Side-chain swaps in a minibinder modelled against bacterial arginine decarboxylase

The target is a bacterial arginine decarboxylase, possibly a single domain of the enzyme. The site considered here combines a helical stretch with neighbouring loops rich in proline and aromatic residues.

Target sequence: MNNNIEMVAIENLPGRIAANSVIPYPPGIPMLLSGENFGDENSPQVGYLRSLQSWDHHFPGFEHETEGTEIIDGVYHVMCVKA

Starting binder, 77 residues: SKEEEKERFLKLYRKIKSDPSLSEAEKIYYLLHSLTFFVKLPDKEVGKDLKKAIKKYGGISEETKKKLKELINKKLS

Folding the sequences together gives this model.
């Protein structure tokens, strides 16, 4: 049952609590664990995710993966606990 | 081959470093994104540049900086 979680676009992540772990490849280092707060818009976790989104625009054809995210129309989303 | 992989990495590295549309933070993350494509960094000077850039970027936690530096060291050996 998904009533307590929702997909949240990067721009709305500040103050939210992750429902999944977020593990970008590169570098294969967990940036956020399930249950953690994304902090404010200056947090390194938000900044890193913005860089991943930006990478897709600048370097198409270089494959990468970020476990725990969904990409919708070029915008990264993370599953979060409902506010 | 090692030489072809080295040339691909250096080409990408120069392209990222010289891109005026990228912030310094984006350059750091983009270079780190590229590490998964290559087994080893091409030389110690590239590794030093990456560590210096990570040190200068204040938007990432000290824990994350430590892990990224460890990854760079692993790719240098």
């Amino acid at each position: 049952m998904n009533n307590n979680i929702e997909m949240v676009a990067i721009e709305n992540l500040p103050g939210r609590i992750a429902a999944n772990s977020v593990i970008p490849y590169p570098p294969g280092i967990p940036m956020l664990l399930s249950g953690e707060n994304f902090g404010d818009e200056n947090s390194p976790q938000v900044g890193y995710l913005r860089s991943l989104q930006s990478w897709d625009h600048h370097f198409p054809g270089f494959e990468h993966e970020t476990e725990g995210t969904e990409i919708i129309d070029g915008v990264y989303h993370v599953m979060c606990v409902k506010a | 081959s090692k030489e072809e992989e080295k040339e691909r990495f250096l080409k990408l590295y120069r392209k990222i470093k010289s891109d005026p549309s990228l912030s310094e933070a984006e350059k750091i993350y983009y270079l780190l994104h590229s590490l998964t494509f290559f087994v080893k960094l091409p030389d110690k000077e590239v590794g030093k540049d990456l560590k210096k850039a990570i040190k200068k970027y204040g938007g990432i936690s000290e824990e994350t900086k430590k892990k990224l530096k460890e990854l760079i060291n692993k790719k240098l050996s």

The helical part of the site spans target residues P44 to H58, and the loops include P24 to M31 and F59 to H64. All structures and effects on binding described here are computed, not measured. The starting binder cannot be placed on the target with confidence. Each mutant is made from, and compared with, the parent sequence, meaning the best design up to that point.

L12G, in binder helix 1, is predicted to bind far better. The binder now takes up a defined position, with G12 just grazing target F59. A leucine there plausibly leaves too little room for that ring, although the uncertain starting position prevents a comparison of contacts. The swap is carried forward.

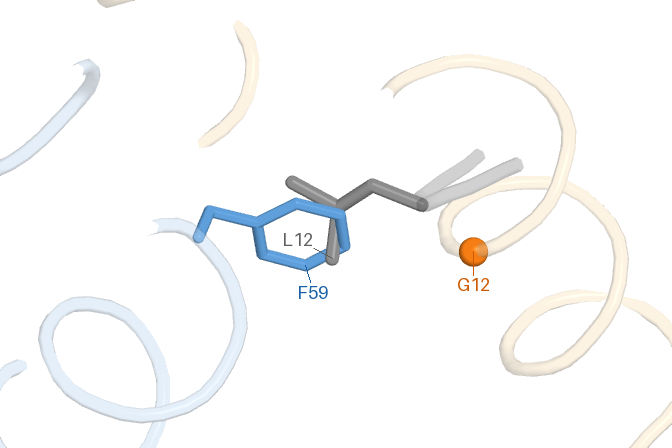
L12G near target F59, with the old binder laid onto the new pose, the old side chain in gray, the new one in orange and target residues in blue. Dashes in these pictures mark polar contacts in a single prediction; a bond that most other predictions lack is treated as absent in the text.

Y29D, in helix 2, is predicted to bind far worse. The tyrosine lies across target P44, G47, Y48 and S51, whereas aspartate loses P44 and only skims the others. Either the lost surface or a negative charge against this uncharged patch could be responsible. Y29 stays.

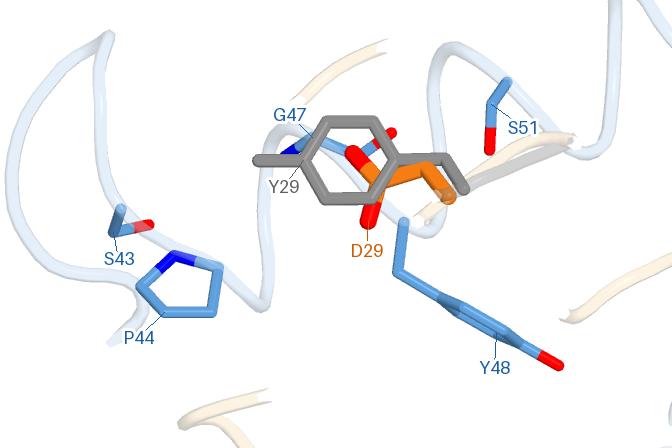
Y29D beside target S43, P44, G47, Y48 and S51.

The loop swap I60M makes predicted binding far worse and is dropped. Isoleucine rests against target M31, and with methionine the binder no longer has a reliable placement. Both are hydrophobic, so the branched, less flexible shape of isoleucine may be what matters.

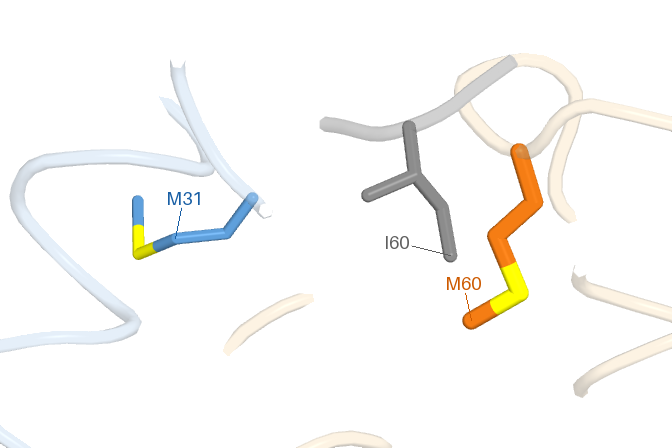
I60M beside target M31.

With L41Q, also in a loop, the binder is predicted to bind better. Leucine only brushes target F62, and glutamine makes no lasting contact. Nearby, however, the backbone of binder H33 gains a hydrogen bond to target H64, and binder T36 gains hydrogen bonds to H64 and the backbone of P26. A polar residue in this loop may let helix 2 settle more favorably. Q41 joins the parent sequence.

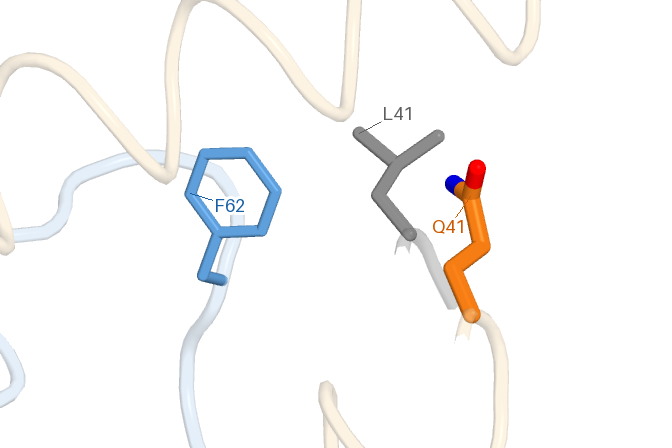
L41Q near target F62.

R8E, in helix 1, leaves predicted binding about the same. Arginine lies against target F62, while glutamate has no consistent partner, and binder I16 loses target H58. Binder T36 trades its hydrogen bonds for new ones to target W55 and the F62 backbone, which may compensate. The parent sequence keeps R8.

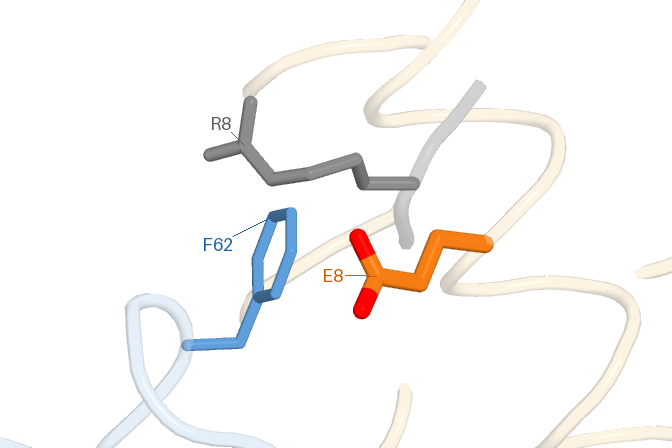
R8E near target F62.

The loop mutant G59Y is predicted to bind far worse and is set aside. Glycine lightly touches target M31, E36, P44 and Q45, whereas tyrosine presses on P44. Binder L35 and T36 gain contacts, but L32 loses its contact with target Y48, H33 its hydrogen bond to the Y48 backbone, and I16 its contact with H58. The added ring appears to shift the binder across the site.

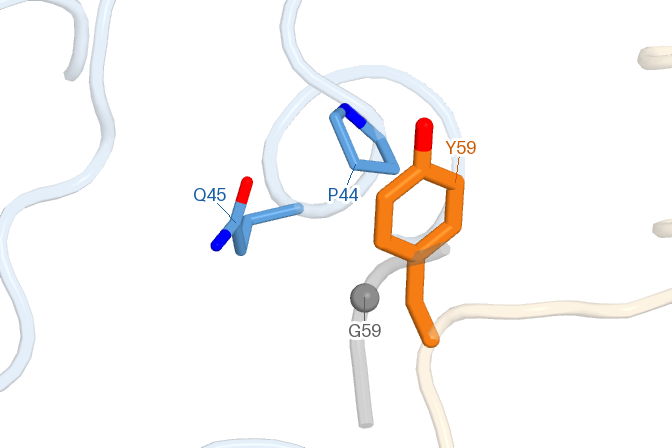
G59Y beside target P44 and Q45.

For L32K, in helix 2, predicted binding is far worse. Leucine sits against target Y48, and the lysine mutant cannot be positioned with confidence. The likely cost is burying a charge where a hydrophobic side chain meets an aromatic one. L32 is retained.

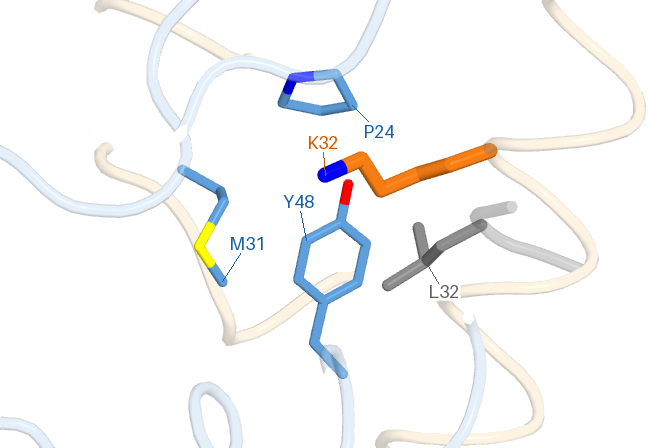
L32K with target P24, M31 and Y48.

Together, V46L and K51L in helix 3 give a mutant predicted to bind better, and both are carried forward. Neither position contacts the target consistently before or after, so the contacts do not explain the gain. Leucine favors helices and might steady the binder's fold, but neither swap can be credited alone.

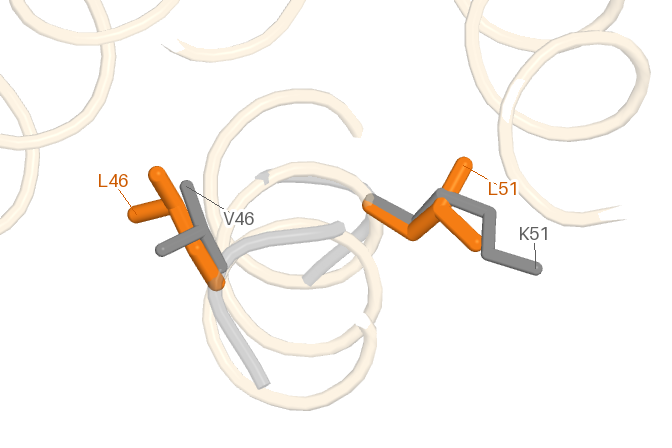
V46L and K51L, with no target residue close enough to be drawn.

E5D, in helix 1, makes no clear difference to predicted binding and is not adopted. Glutamate and aspartate both reach target F62, suggesting that this contact tolerates a shorter acidic side chain.

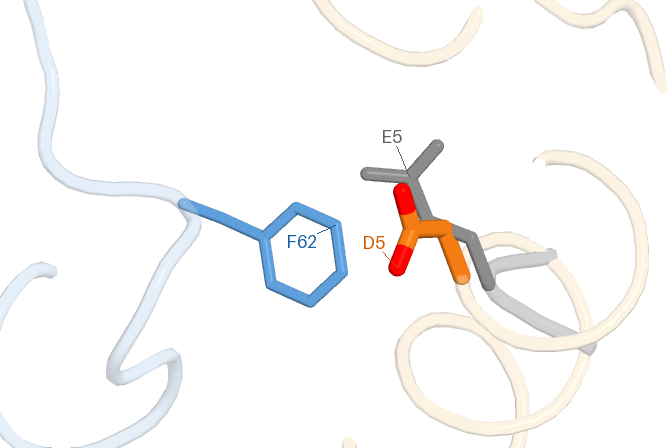
E5D beside target F62.

K40M, in helix 2, is predicted to bind worse, so K40 remains. Lysine and methionine both lie against target P26, and the contacts leave the decline unexplained.

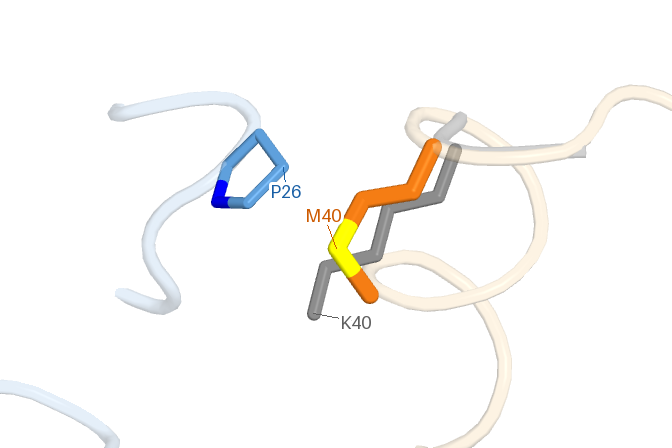
K40M beside target P26.

Combining E5M in helix 1 with H33F in helix 2 makes predicted binding far worse. M5 keeps the contact with target F62. Binder H33 nestles among target Y48, S51, L52, W55 and H64, with hydrogen bonds to S51, to the backbones of Y48 and L52, and through its own backbone to H64. Phenylalanine touches P24, L52, W55 and H64 but makes none of these bonds, and binder Y29 loses S51. Position 33 is the likelier cause, though this mutant does not isolate it. Neither swap is kept.

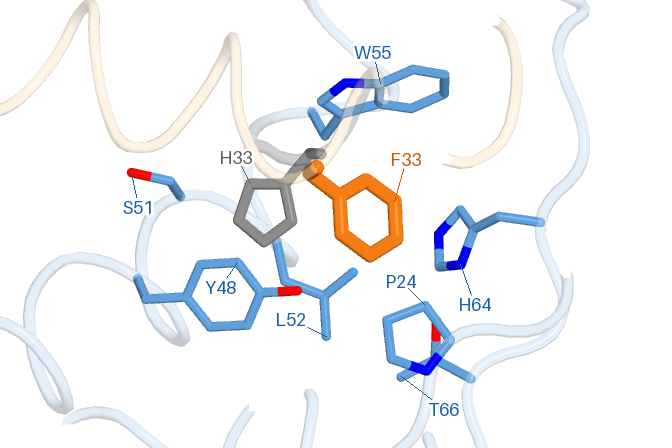
H33F among target P24, Y48, S51, L52, W55, H64 and T66.

L68F, in helix 4, is predicted to bind better. Leucine reaches only target I29, while the larger ring spans P27, I29 and M31. Binder Y57 also gains M31 and T36 now rests on H64, although L32 loses M31 and H33 loses H64. Broader coverage of the hydrophobic target loop seems to outweigh those losses. F68 enters the parent sequence.

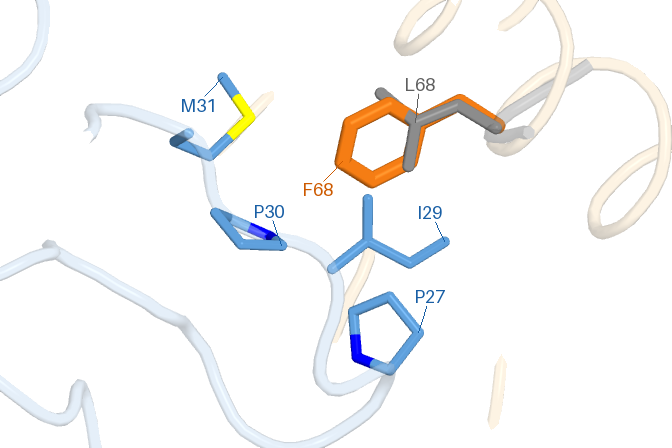
L68F with target P27, I29, P30 and M31.

The helix 2 mutant H33M is predicted to bind far worse and is discarded. Methionine still meets target Y48, L52 and W55, but it lacks the histidine's hydrogen bonds and its contact with S51. Binder Y29 also loses S51, and Y30 loses its packing against S54 and its backbone bond to W55. As with phenylalanine, hydrophobic bulk appears unable to replace the ring nitrogens of histidine.

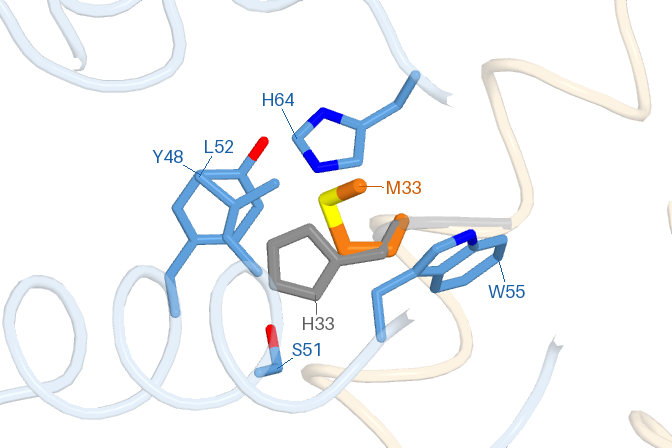
H33M among target Y48, S51, L52, W55 and H64.

With Y29N, in helix 2, predicted binding is essentially unchanged. Asparagine gives up the tyrosine's contacts with target P44 and Y48, but keeps S51 and forms a hydrogen bond to the backbone of G47. The ring is therefore dispensable here, and the earlier result with the similarly sized aspartate probably reflects its charge or its inability to donate that bond. The parent sequence retains Y29.

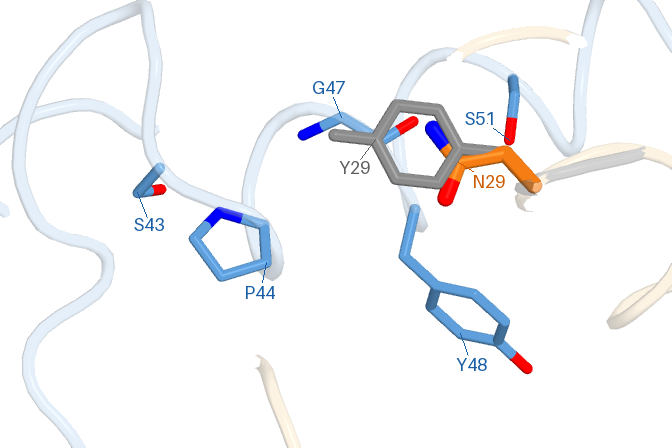
Y29N beside target S43, P44, G47, Y48 and S51.

R8K, in helix 1, is predicted to bind worse and is not kept. Both side chains contact target F62, but binder F68 loses target P27. Glutamate is tolerated here in an earlier parent sequence, so neither charge nor the F62 contact readily explains the result.

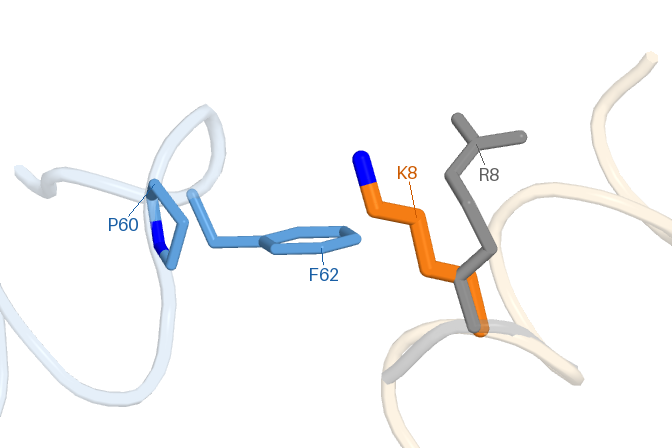
R8K near target P60 and F62.

Predicted binding is far worse for T36L, in helix 2. Leucine keeps the threonine's contacts with target P26 and H64 and adds W55. However, binder S34 and the Y30 backbone lose their hydrogen bonds to W55, and Y30 loses S51. The larger side chain may crowd W55 away from these partners. T36 stays.

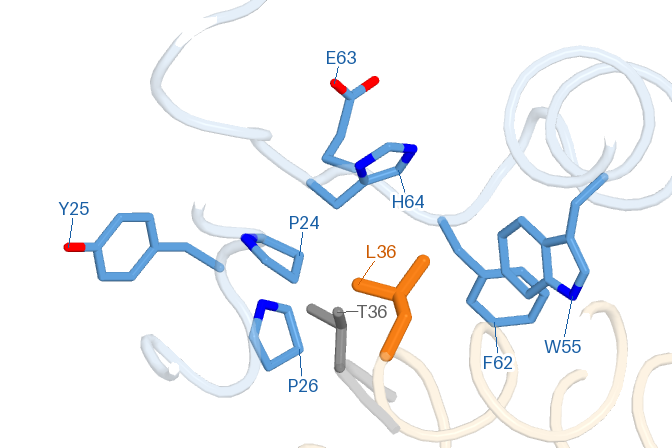
T36L among target P24, Y25, P26, W55, F62, E63 and H64.

The mutant carrying F9Y in helix 1 and G58V in a loop is predicted to bind worse. Tyrosine touches target W55, F59 and F62, as phenylalanine does, and valine firms up a marginal contact with target P44. Elsewhere, binder Y30 loses its backbone bond to W55 and Y57 loses Y48. Added bulk at either position could be the cause, and both swaps are dropped.

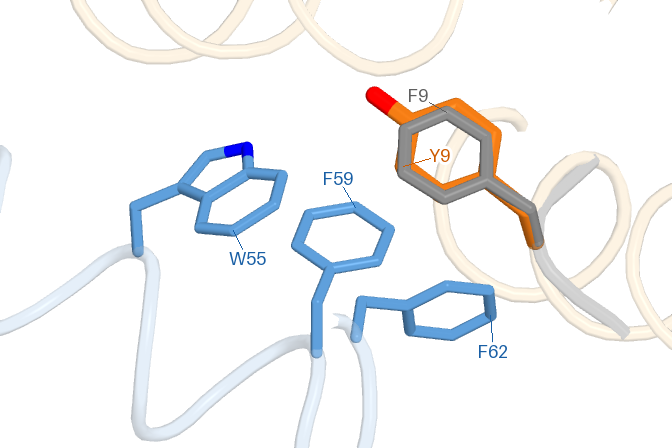
F9Y with target W55, F59 and F62.

T36E, in helix 2, is predicted to bind far worse and is rejected. Glutamate adds target Y25 to the contacts with P26 and H64, and binder H33 regains its backbone bond to H64. Yet binder Y30 loses S51 and H58, and S34 loses its bond to W55. Because hydrophobic and charged replacements disturb the same neighbours, size is the likelier constraint.

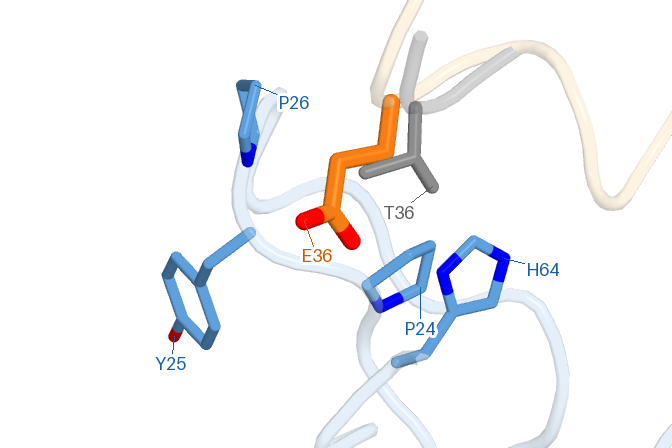
T36E with target P24, Y25, P26 and H64.

The best design overall carries L12G, L41Q, V46L, K51L and L68F. It is predicted to bind far better than the starting binder, and its interface is modelled with confidence.

Final binder: SKEEEKERFLKGYRKIKSDPSLSEAEKIYYLLHSLTFFVKQPDKELGKDLLKAIKKYGGISEETKKKFKELINKKLS

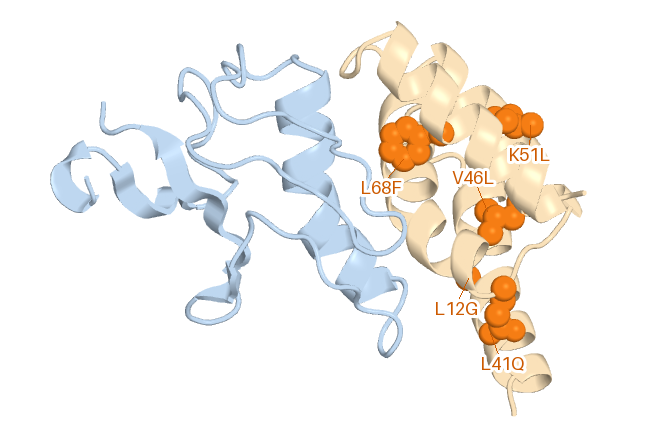
The final complex, with the target in pale blue, the binder in pale orange and side chains that differ from the start as orange spheres.

The predictions favor a binder whose helix 2 meets the target helix with both packing and hydrogen bonds. Histidine at binder position 33 bonds to target S51 and the nearby backbone, while binder Y30 bonds to S54 and W55, and S34 to W55. Position 32 favors a hydrophobic residue against target Y48, position 36 a small one such as threonine, and position 29 an uncharged one such as tyrosine or asparagine.

On one flank, binder F9 meets the aromatic cluster of target W55, F59 and F62, with glycine favored at position 12. On the other, the target loop from P27 to M31 is best covered by an aromatic ring at binder position 68, supported by Y57 and I60. Away from direct contact, the predictions favor Q41 and the pair L46 and L51. They disfavor lysine at 8 or 32, aspartate at 29, methionine at 40 or 60, nonpolar replacements for H33, and added bulk at 12, 36 or 59, even where the larger side chain makes new contacts of its own.